# Substitutions in a minibinder against a Haloprofundus LEA-2 protein

The target is a late embryogenesis abundant protein containing an LEA-2 subgroup domain, from Haloprofundus; the sequence may cover just one domain.

Target sequence: MVLALTAVLFGATFQTQLAVARSDTIEASVTGIGVDDDGELLEVTVRAENPTSKSLTLSSAQVVGRSDGEELTQYGTQSLSDTVLAPREATTFTVAVELVDGKAEAARTAIEEDRIRVGGELVGYIENVRVTLGVTNDG

Starting binder: SVLELLEEAERIYLEVKSEYPNIAEKLDRMYEDFLSSASFFYRQNVGSGDPEEMERKMAHVVRNFVRLLEEAVANQ

Backbone model:
Amino acid sequence: MVLALTAVLFGATFQTQLAVARSDTIEASVTGIGVDDDGELLEVTVRAENPTSKSLTLSSAQVVGRSDGEELTQYGTQSLSDTVLAPREATTFTVAVELVDGKAEAARTAIEEDRIRVGGELVGYIENVRVTLGVTNDG
Amino acid sequence: SVLELLEEAERIYLEVKSEYPNIAEKLDRMYEDFLSSASFFYRQNVGSGDPEEMERKMAHVVRNFVRLLEEAVANQ
Repeated sequence: MVLALTAVLFGATFQTQLAVARSDTIEASVTGIGVDDDGELLEVTVRAENPTSKSLTLSSAQVVGRSDGEELTQYGTQSLSDTVLAPREATTFTVAVELVDGKAEAARTAIEEDRIRVGGELVGYIENVRVTLGVTNDG
Repeated sequence: SVLELLEEAERIYLEVKSEYPNIAEKLDRMYEDFLSSASFFYRQNVGSGDPEEMERKMAHVVRNFVRLLEEAVANQ
């Protein structure tokens, strides 16, 4: 019956749209900040909780590290394509952000003195619908 | 210019996609992610009023995207 099939398809679409509308309940917080051994990357550890009924597949991030208004990181896209936030789970992952040449010691000092500020966005998908999440250590 | 940088990025993406149609869906997603990054960084800097600094920062975003494309095809 075409009507029954249409009703099923609308129901599935509705659950996806509800999950997208509730994606603002997905919280991402910074749980650690470090510099890699070579002084090339700012490593930002993020914990994200997905309270929705649908998986969110992370795709990328754009994250900037600063200290006292000075940008310590280069602009770029960080890949997260192998990270899935399953329904009702918390997931921890690392965003690796390229440091500006010569800024590794400034970053290490800022981390030790708790003056480093990280902010940006995570980009992901619930099925084929694109969502963005804010991430910051300033809050 | 920033427009020329974005046009170059699109050109490279389309060329890579034509050469590697087996990963076209992945490449499409990478291009959309690049556009998100470009939009985010543009918004971060639109108030500064320094067009040369904006262009330099955007050039780095494009170079980063090209590196990601190269990595994706190297795994084929």

Every structure and binding outcome below was predicted by computation rather than measured.

## p.Ser36Arg

Ser36, on the binder's second helix, formed a hydrogen bond with target Arg130. With arginine in its place, the variant came out behind the baseline, the starting design, in the prediction. No reliable pose emerged. A long, positively charged side chain was probably a poor neighbour for another arginine.

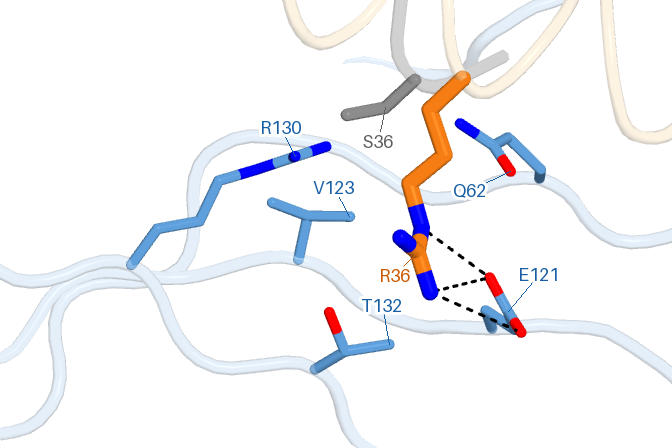
The p.Ser36Arg site near target Gln62, Glu121 and Arg130, with the old side chain gray, the new one orange and target residues blue. These views use one predicted model apiece and draw its polar contacts as dashes; the text goes by what most predictions agree on, which may be fewer bonds.

## p.Arg67Thr

On the third helix, binder Arg67 made a salt bridge with target Glu98. The threonine variant drew level with the baseline in the prediction and was not kept. Thr67 had no persistent contact with the target, so the salt bridge appeared dispensable, as exposed ion pairs often are.

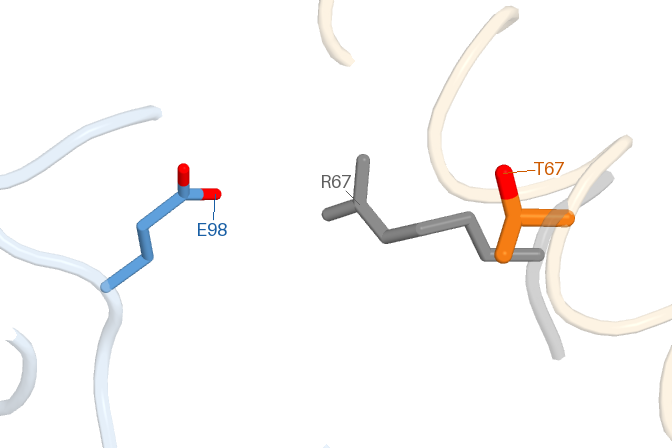
The p.Arg67Thr substitution beside target Glu98.

## p.Phe41Pro

Binder Phe41, in helix 2, lay against target Gln62, Val64, Tyr75 and Gly76. Proline left predicted affinity about the same, and the baseline stood. Pro41 touched only Tyr75. Binder Phe40 now reached Val64, Glu32 met Arg130, and Ser36 switched its hydrogen bond from Arg130 to Gln62, while Asp33 lost Ser59 and Ser60. These shifts may have offset the loss of the ring, which was evidently not essential in the model.

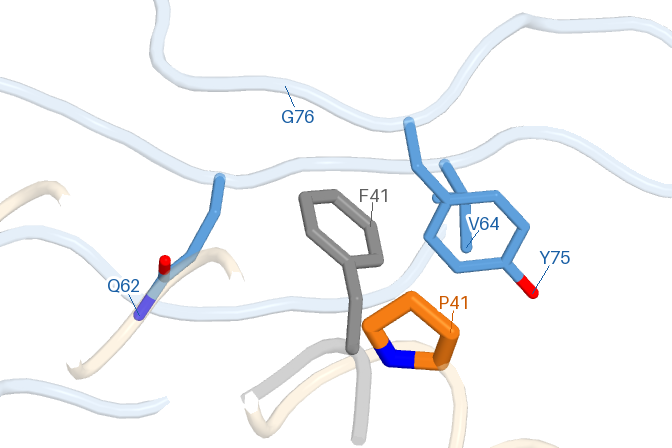
The p.Phe41Pro substitution with target Gln62, Val64, Tyr75 and Gly76.

## p.Phe34Thr

Phe34, also in binder helix 2, only grazed target Thr77. The modelled interface deteriorated when threonine replaced it, and the binder's placement became uncertain. So marginal a contact did not explain the result; a small, β-branched residue may have supported the binder's own fold less well.

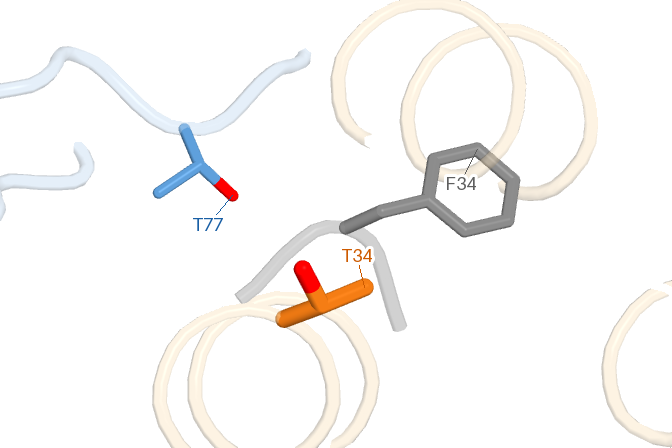
The p.Phe34Thr substitution near target Thr77.

## p.Glu32Leu

Binder Glu32, in helix 2, was hydrogen-bonded to Tyr125 on a target strand. The leucine variant came out ahead in the prediction and became the baseline. The bond to Tyr125 was gone, and Leu32 instead had a backbone hydrogen bond with target Arg130. Since a leucine side chain cannot form hydrogen bonds, its benefit may have been indirect, through a steadier helix or a better seating against the target.

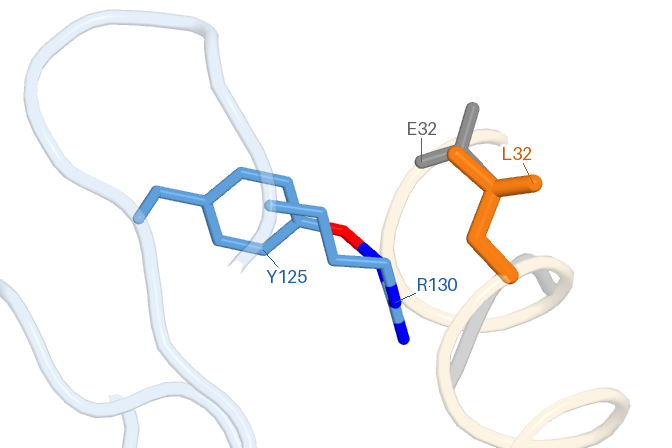
The p.Glu32Leu substitution with target Tyr125 and Arg130.

## p.Phe34Met

In the new baseline, binder Phe34 still made only glancing contact with target Thr77. Methionine produced no appreciable change in the modelled interface and was not retained. Met34 brushed Thr77 in the same way. Together with the threonine result, this suggested that the position needed hydrophobic bulk, perhaps for the binder's core, but not an aromatic ring.

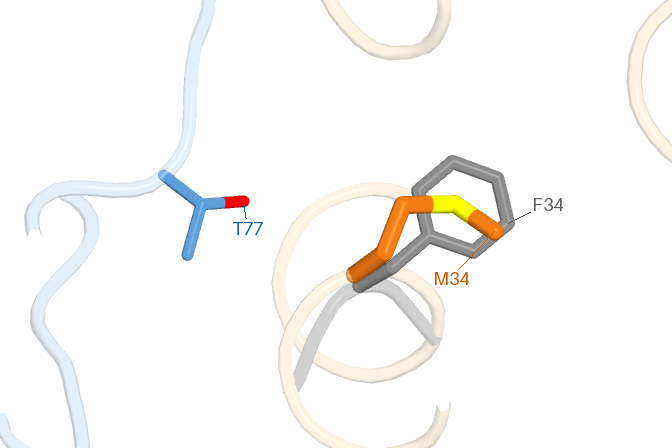
The p.Phe34Met substitution near target Thr77.

## p.Arg29Ala

Binder Arg29, in helix 2, rested against target Tyr125. Predicted affinity was lower with alanine. Ala29 made no lasting contact with the target, presumably because a methyl group could not span the distance to the tyrosine.

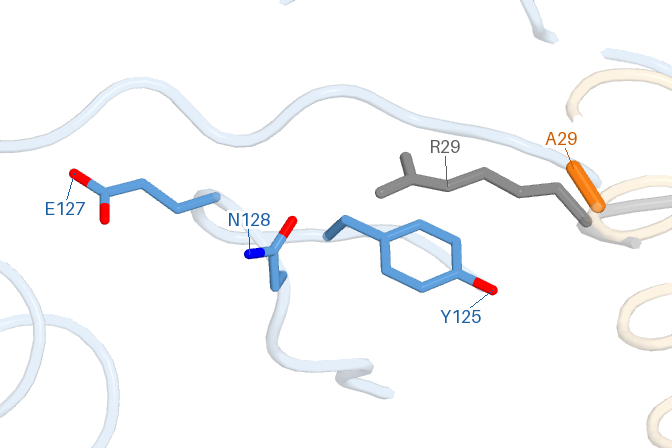
The p.Arg29Ala substitution facing target Tyr125, Glu127 and Asn128.

## p.Asp33Gln

Asp33, in binder helix 2, hydrogen-bonded to target Ser59 and Ser60, lay against Ser60 and formed a salt bridge with Arg130. Glutamine put the variant far behind in the prediction. No dependable binding arrangement was found. Being neutral and longer, glutamine could not make the salt bridge and probably fitted poorly beside the serines.

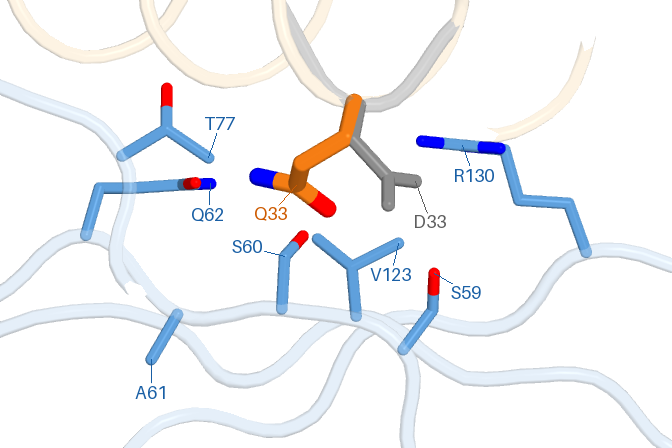
The p.Asp33Gln variant laid onto the earlier design's pose, with target Ser59, Ser60 and Arg130.

## p.Arg29Gln

This substitution returned to binder Arg29 and its contact with target Tyr125. The modelled interface deteriorated. Gln29 still lay against Tyr125 and added hydrogen bonds to it and to target Ser59, but binder Asp33 lost its bond to Ser60. New hydrogen bonds were thus no guarantee of a gain. Like alanine, glutamine lacked arginine's reach and positive charge, either of which may have mattered.

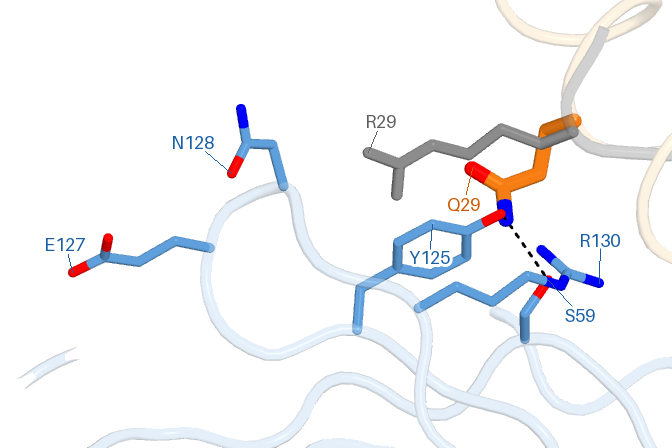
The p.Arg29Gln substitution with target Ser59, Tyr125, Glu127 and Asn128.

## p.Ser37Ala

Binder Ser37, in helix 2, sat against target Gln62 and hydrogen-bonded to both Gln62 and Thr77. With alanine, predicted affinity was essentially unchanged, so serine stayed. Ala37 still touched Gln62, and binder Phe40 gained contact with target Val64. The hydroxyl appeared to be optional.

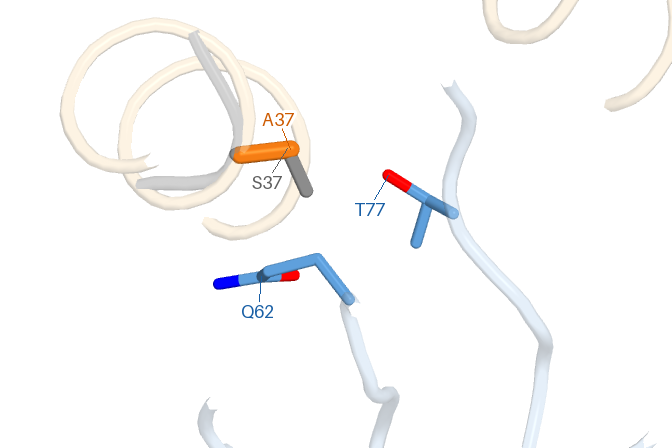
The p.Ser37Ala site with target Gln62 and Thr77, the old binder laid onto the new pose.

## p.Ser37Gln

Glutamine was next tried in place of binder Ser37, the partner of target Gln62 and Thr77. The modelled interface deteriorated sharply, leaving no trustworthy pose. Glutamine can form hydrogen bonds, whereas the tolerated alanine side chain cannot, so size was the likelier problem.

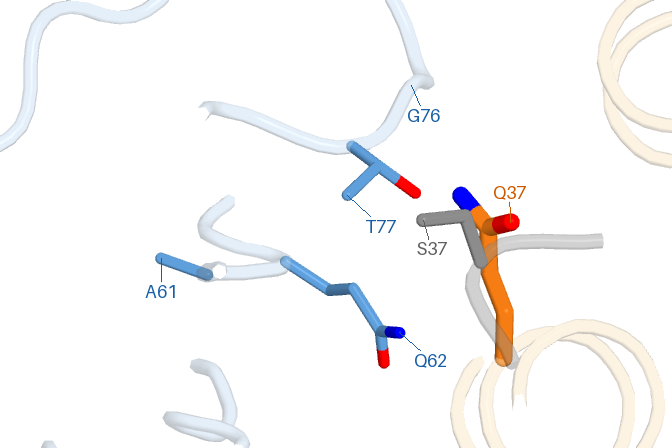
The p.Ser37Gln substitution among target Ala61, Gln62, Gly76 and Thr77.

## p.Val46Ala

Val46 lay in a binder loop and had no regular contact with the target. The alanine variant came out neither ahead nor behind in the prediction and was set aside. Ala46 likewise stayed clear of the target, consistent with a position outside the interface.

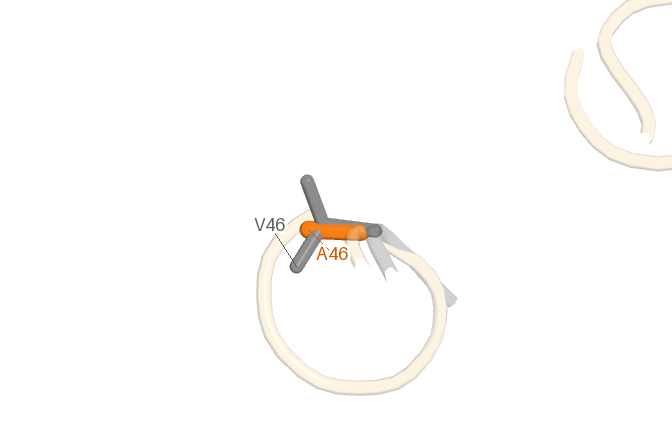
The p.Val46Ala site, the old binder laid onto the new pose, with no target residue close enough to draw.

## p.Lys57Phe

From helix 3, binder Lys57 formed a salt bridge with target Glu71, and both leaned on and hydrogen-bonded to Tyr75 in a target loop. Predicted affinity was much lower with phenylalanine. The complex could not be modelled with confidence. Lysine offered a flexible hydrocarbon stem for the tyrosine and a charged tip for the glutamate, a pairing that a rigid, nonpolar ring probably could not replace.

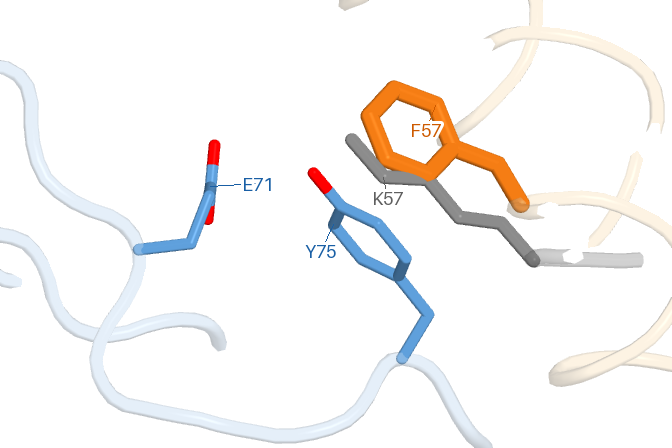
The p.Lys57Phe substitution with target Glu71 and Tyr75.

## p.Ser37Leu

Here leucine replaced binder Ser37, removing the hydroxyl that bonded to target Gln62 and Thr77. The variant fell far behind in the prediction. Again the pose was unresolved. Polar and nonpolar enlargements had now both fared badly while alanine was tolerated, pointing to a tight space between the helix and the target.

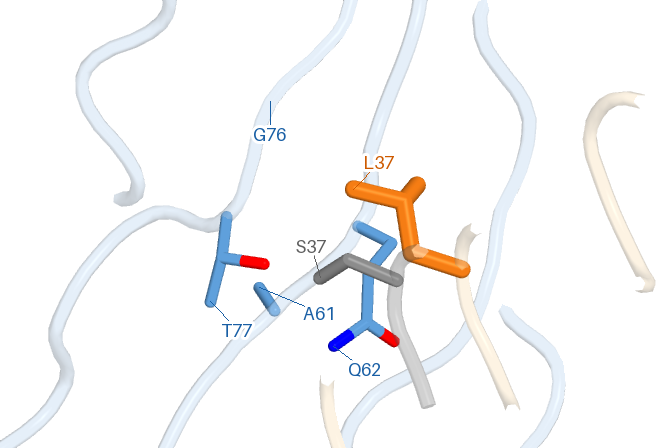
The p.Ser37Leu substitution among target Ala61, Gln62, Gly76 and Thr77.

## p.Arg29Ile

Isoleucine was substituted for binder Arg29, which lay against target Tyr125. This variant came out behind in the prediction. Ile29 only skimmed Tyr125 and Ser59. Alanine, glutamine and isoleucine are all shorter than arginine and uncharged, so they could not distinguish a need for length from a need for charge near target Glu127.

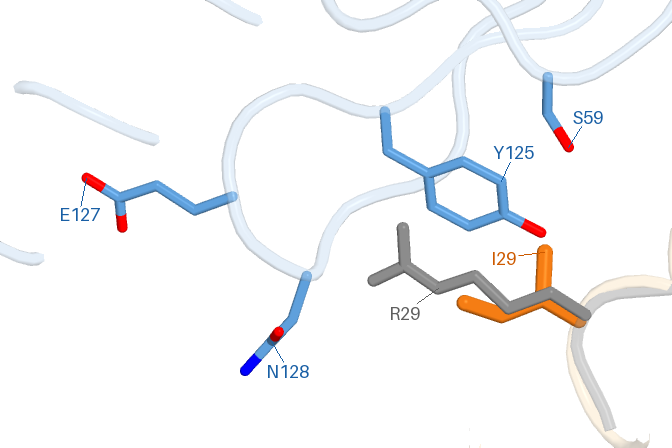
The p.Arg29Ile substitution with target Ser59, Tyr125, Glu127 and Asn128.

## p.Asp33Thr

Binder Asp33, which linked target Ser59, Ser60 and Arg130, was changed to threonine. The modelled interface deteriorated severely, and no convincing pose remained. Threonine is short and polar, yet it did no more than glutamine to preserve the site. Loss of the carboxylate, common to both variants, was the likeliest cause.

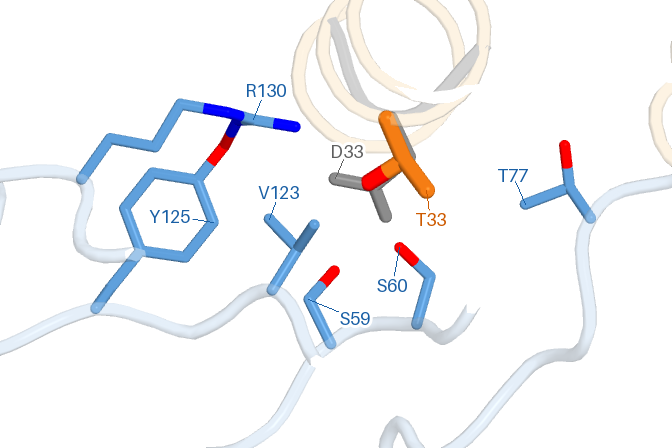
The p.Asp33Thr variant laid onto the earlier design's pose, with target Ser59, Ser60 and Arg130.

## p.Asn64Tyr

Binder Asn64, in helix 3, sat against target Gly76 and hydrogen-bonded to the backbone of Thr77. Tyrosine gave a far lower predicted affinity. The model no longer placed the binder with any certainty. A compact amide suits a close approach to exposed backbone, and the large ring probably crowded this loop as well as forfeiting the bond.

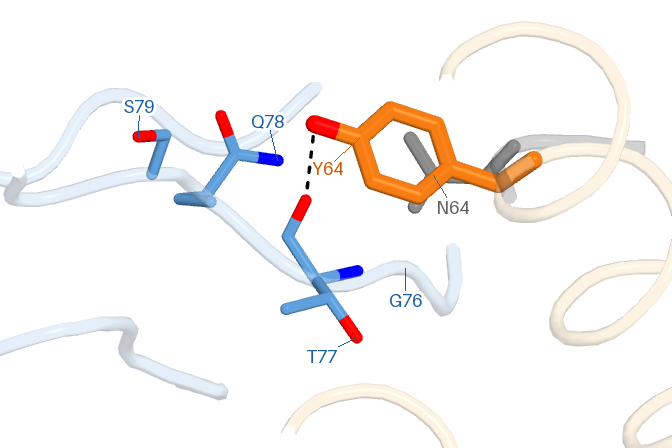
The p.Asn64Tyr substitution beside target Gly76, Thr77, Gln78 and Ser79.

## p.Phe40Leu

Binder Phe40, in helix 2, lay across target Gln62, Gly120 and Glu121. With leucine the modelled interface improved greatly, and the variant became the baseline.

Leu40 kept Gln62 but exchanged Gly120 and Glu121 for Tyr75. Binder Leu32 now rested against target Arg130, and Asp33 gained contact and a backbone hydrogen bond with target Thr77. Asp33 also gave up its bond to Ser59 and its packing against Ser60, and binder Ser37 lost its bond to Gln62. The spread of these changes suggested that the smaller side chain let the whole helix settle toward the Tyr75 loop.

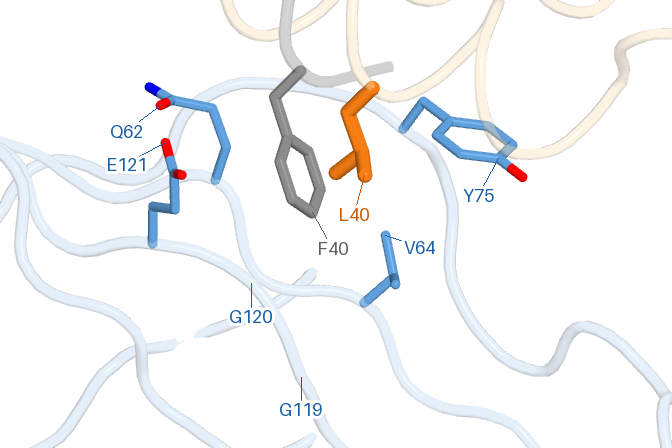
The p.Phe40Leu substitution with target Gln62, Val64, Tyr75, Gly120 and Glu121.

## p.Phe41Leu

In this baseline, binder Phe41 touched only target Tyr75. Predicted affinity was higher with leucine, and the substitution was kept. Leu41 also lay against Tyr75, so the contacts alone did not account for the gain. As the earlier proline variant had suggested, a ring was unnecessary, and leucine may have combined a snugger fit with good helix-forming ability.

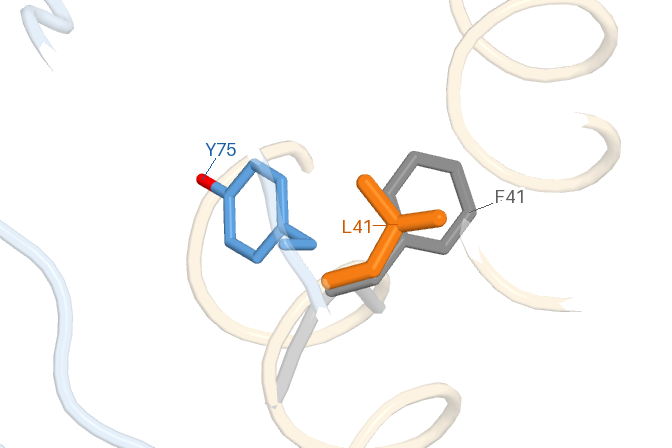
The p.Phe41Leu substitution beside target Tyr75.

## The final design

The best design was p.Glu32Leu/p.Phe40Leu/p.Phe41Leu. It came out far ahead of the starting binder in the prediction, with a confidently modelled interface.

Final binder: SVLELLEEAERIYLEVKSEYPNIAEKLDRMYLDFLSSASLLYRQNVGSGDPEEMERKMAHVVRNFVRLLEEAVANQ

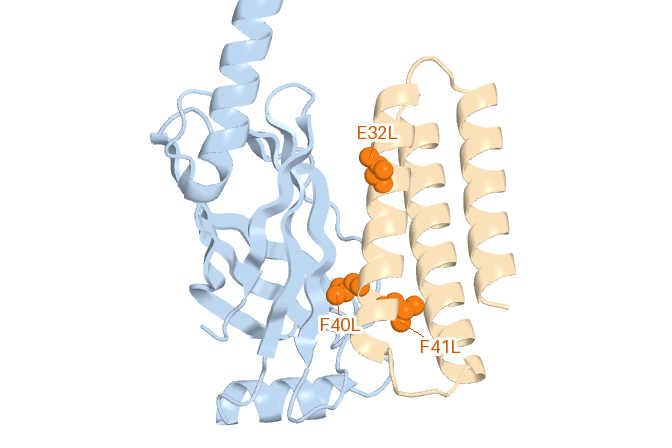
The whole final complex, with the target pale blue, the binder pale orange and the side chains that differ from the start as orange spheres.

## What the target asked of a binder

The predictions favored close, nonpolar packing around target Tyr75. In the final model, binder Leu40, Leu41, Gln44, Lys57 and Val61 surrounded this residue, and Leu40 also covered target Gln62 and Val64. Leucine was preferred to phenylalanine at both 40 and 41, and to glutamate at 32, beside target Arg130.

Around that patch they favored particular polar residues: Asp33 for target Ser60 and Arg130, Ser36 for Arg130, Lys57 for Glu71, and Asn64 for the Thr77 backbone. Only a single alternative was tried at each of 36, 57 and 64, so other residues might serve there. Arginine was the best residue tried at binder position 29, against target Tyr125. Position 37 called for a small side chain, serine or alanine, and position 34 for a large hydrophobic one. Binder Val46 and Arg67 tolerated the substitutions tried.

The changes to avoid, according to the predictions, were removing the carboxylate at binder position 33, enlarging 37, placing an aromatic ring at 57 or 64, setting arginine at 36 opposite target Arg130, shortening and neutralizing 29, and shrinking 34 to threonine.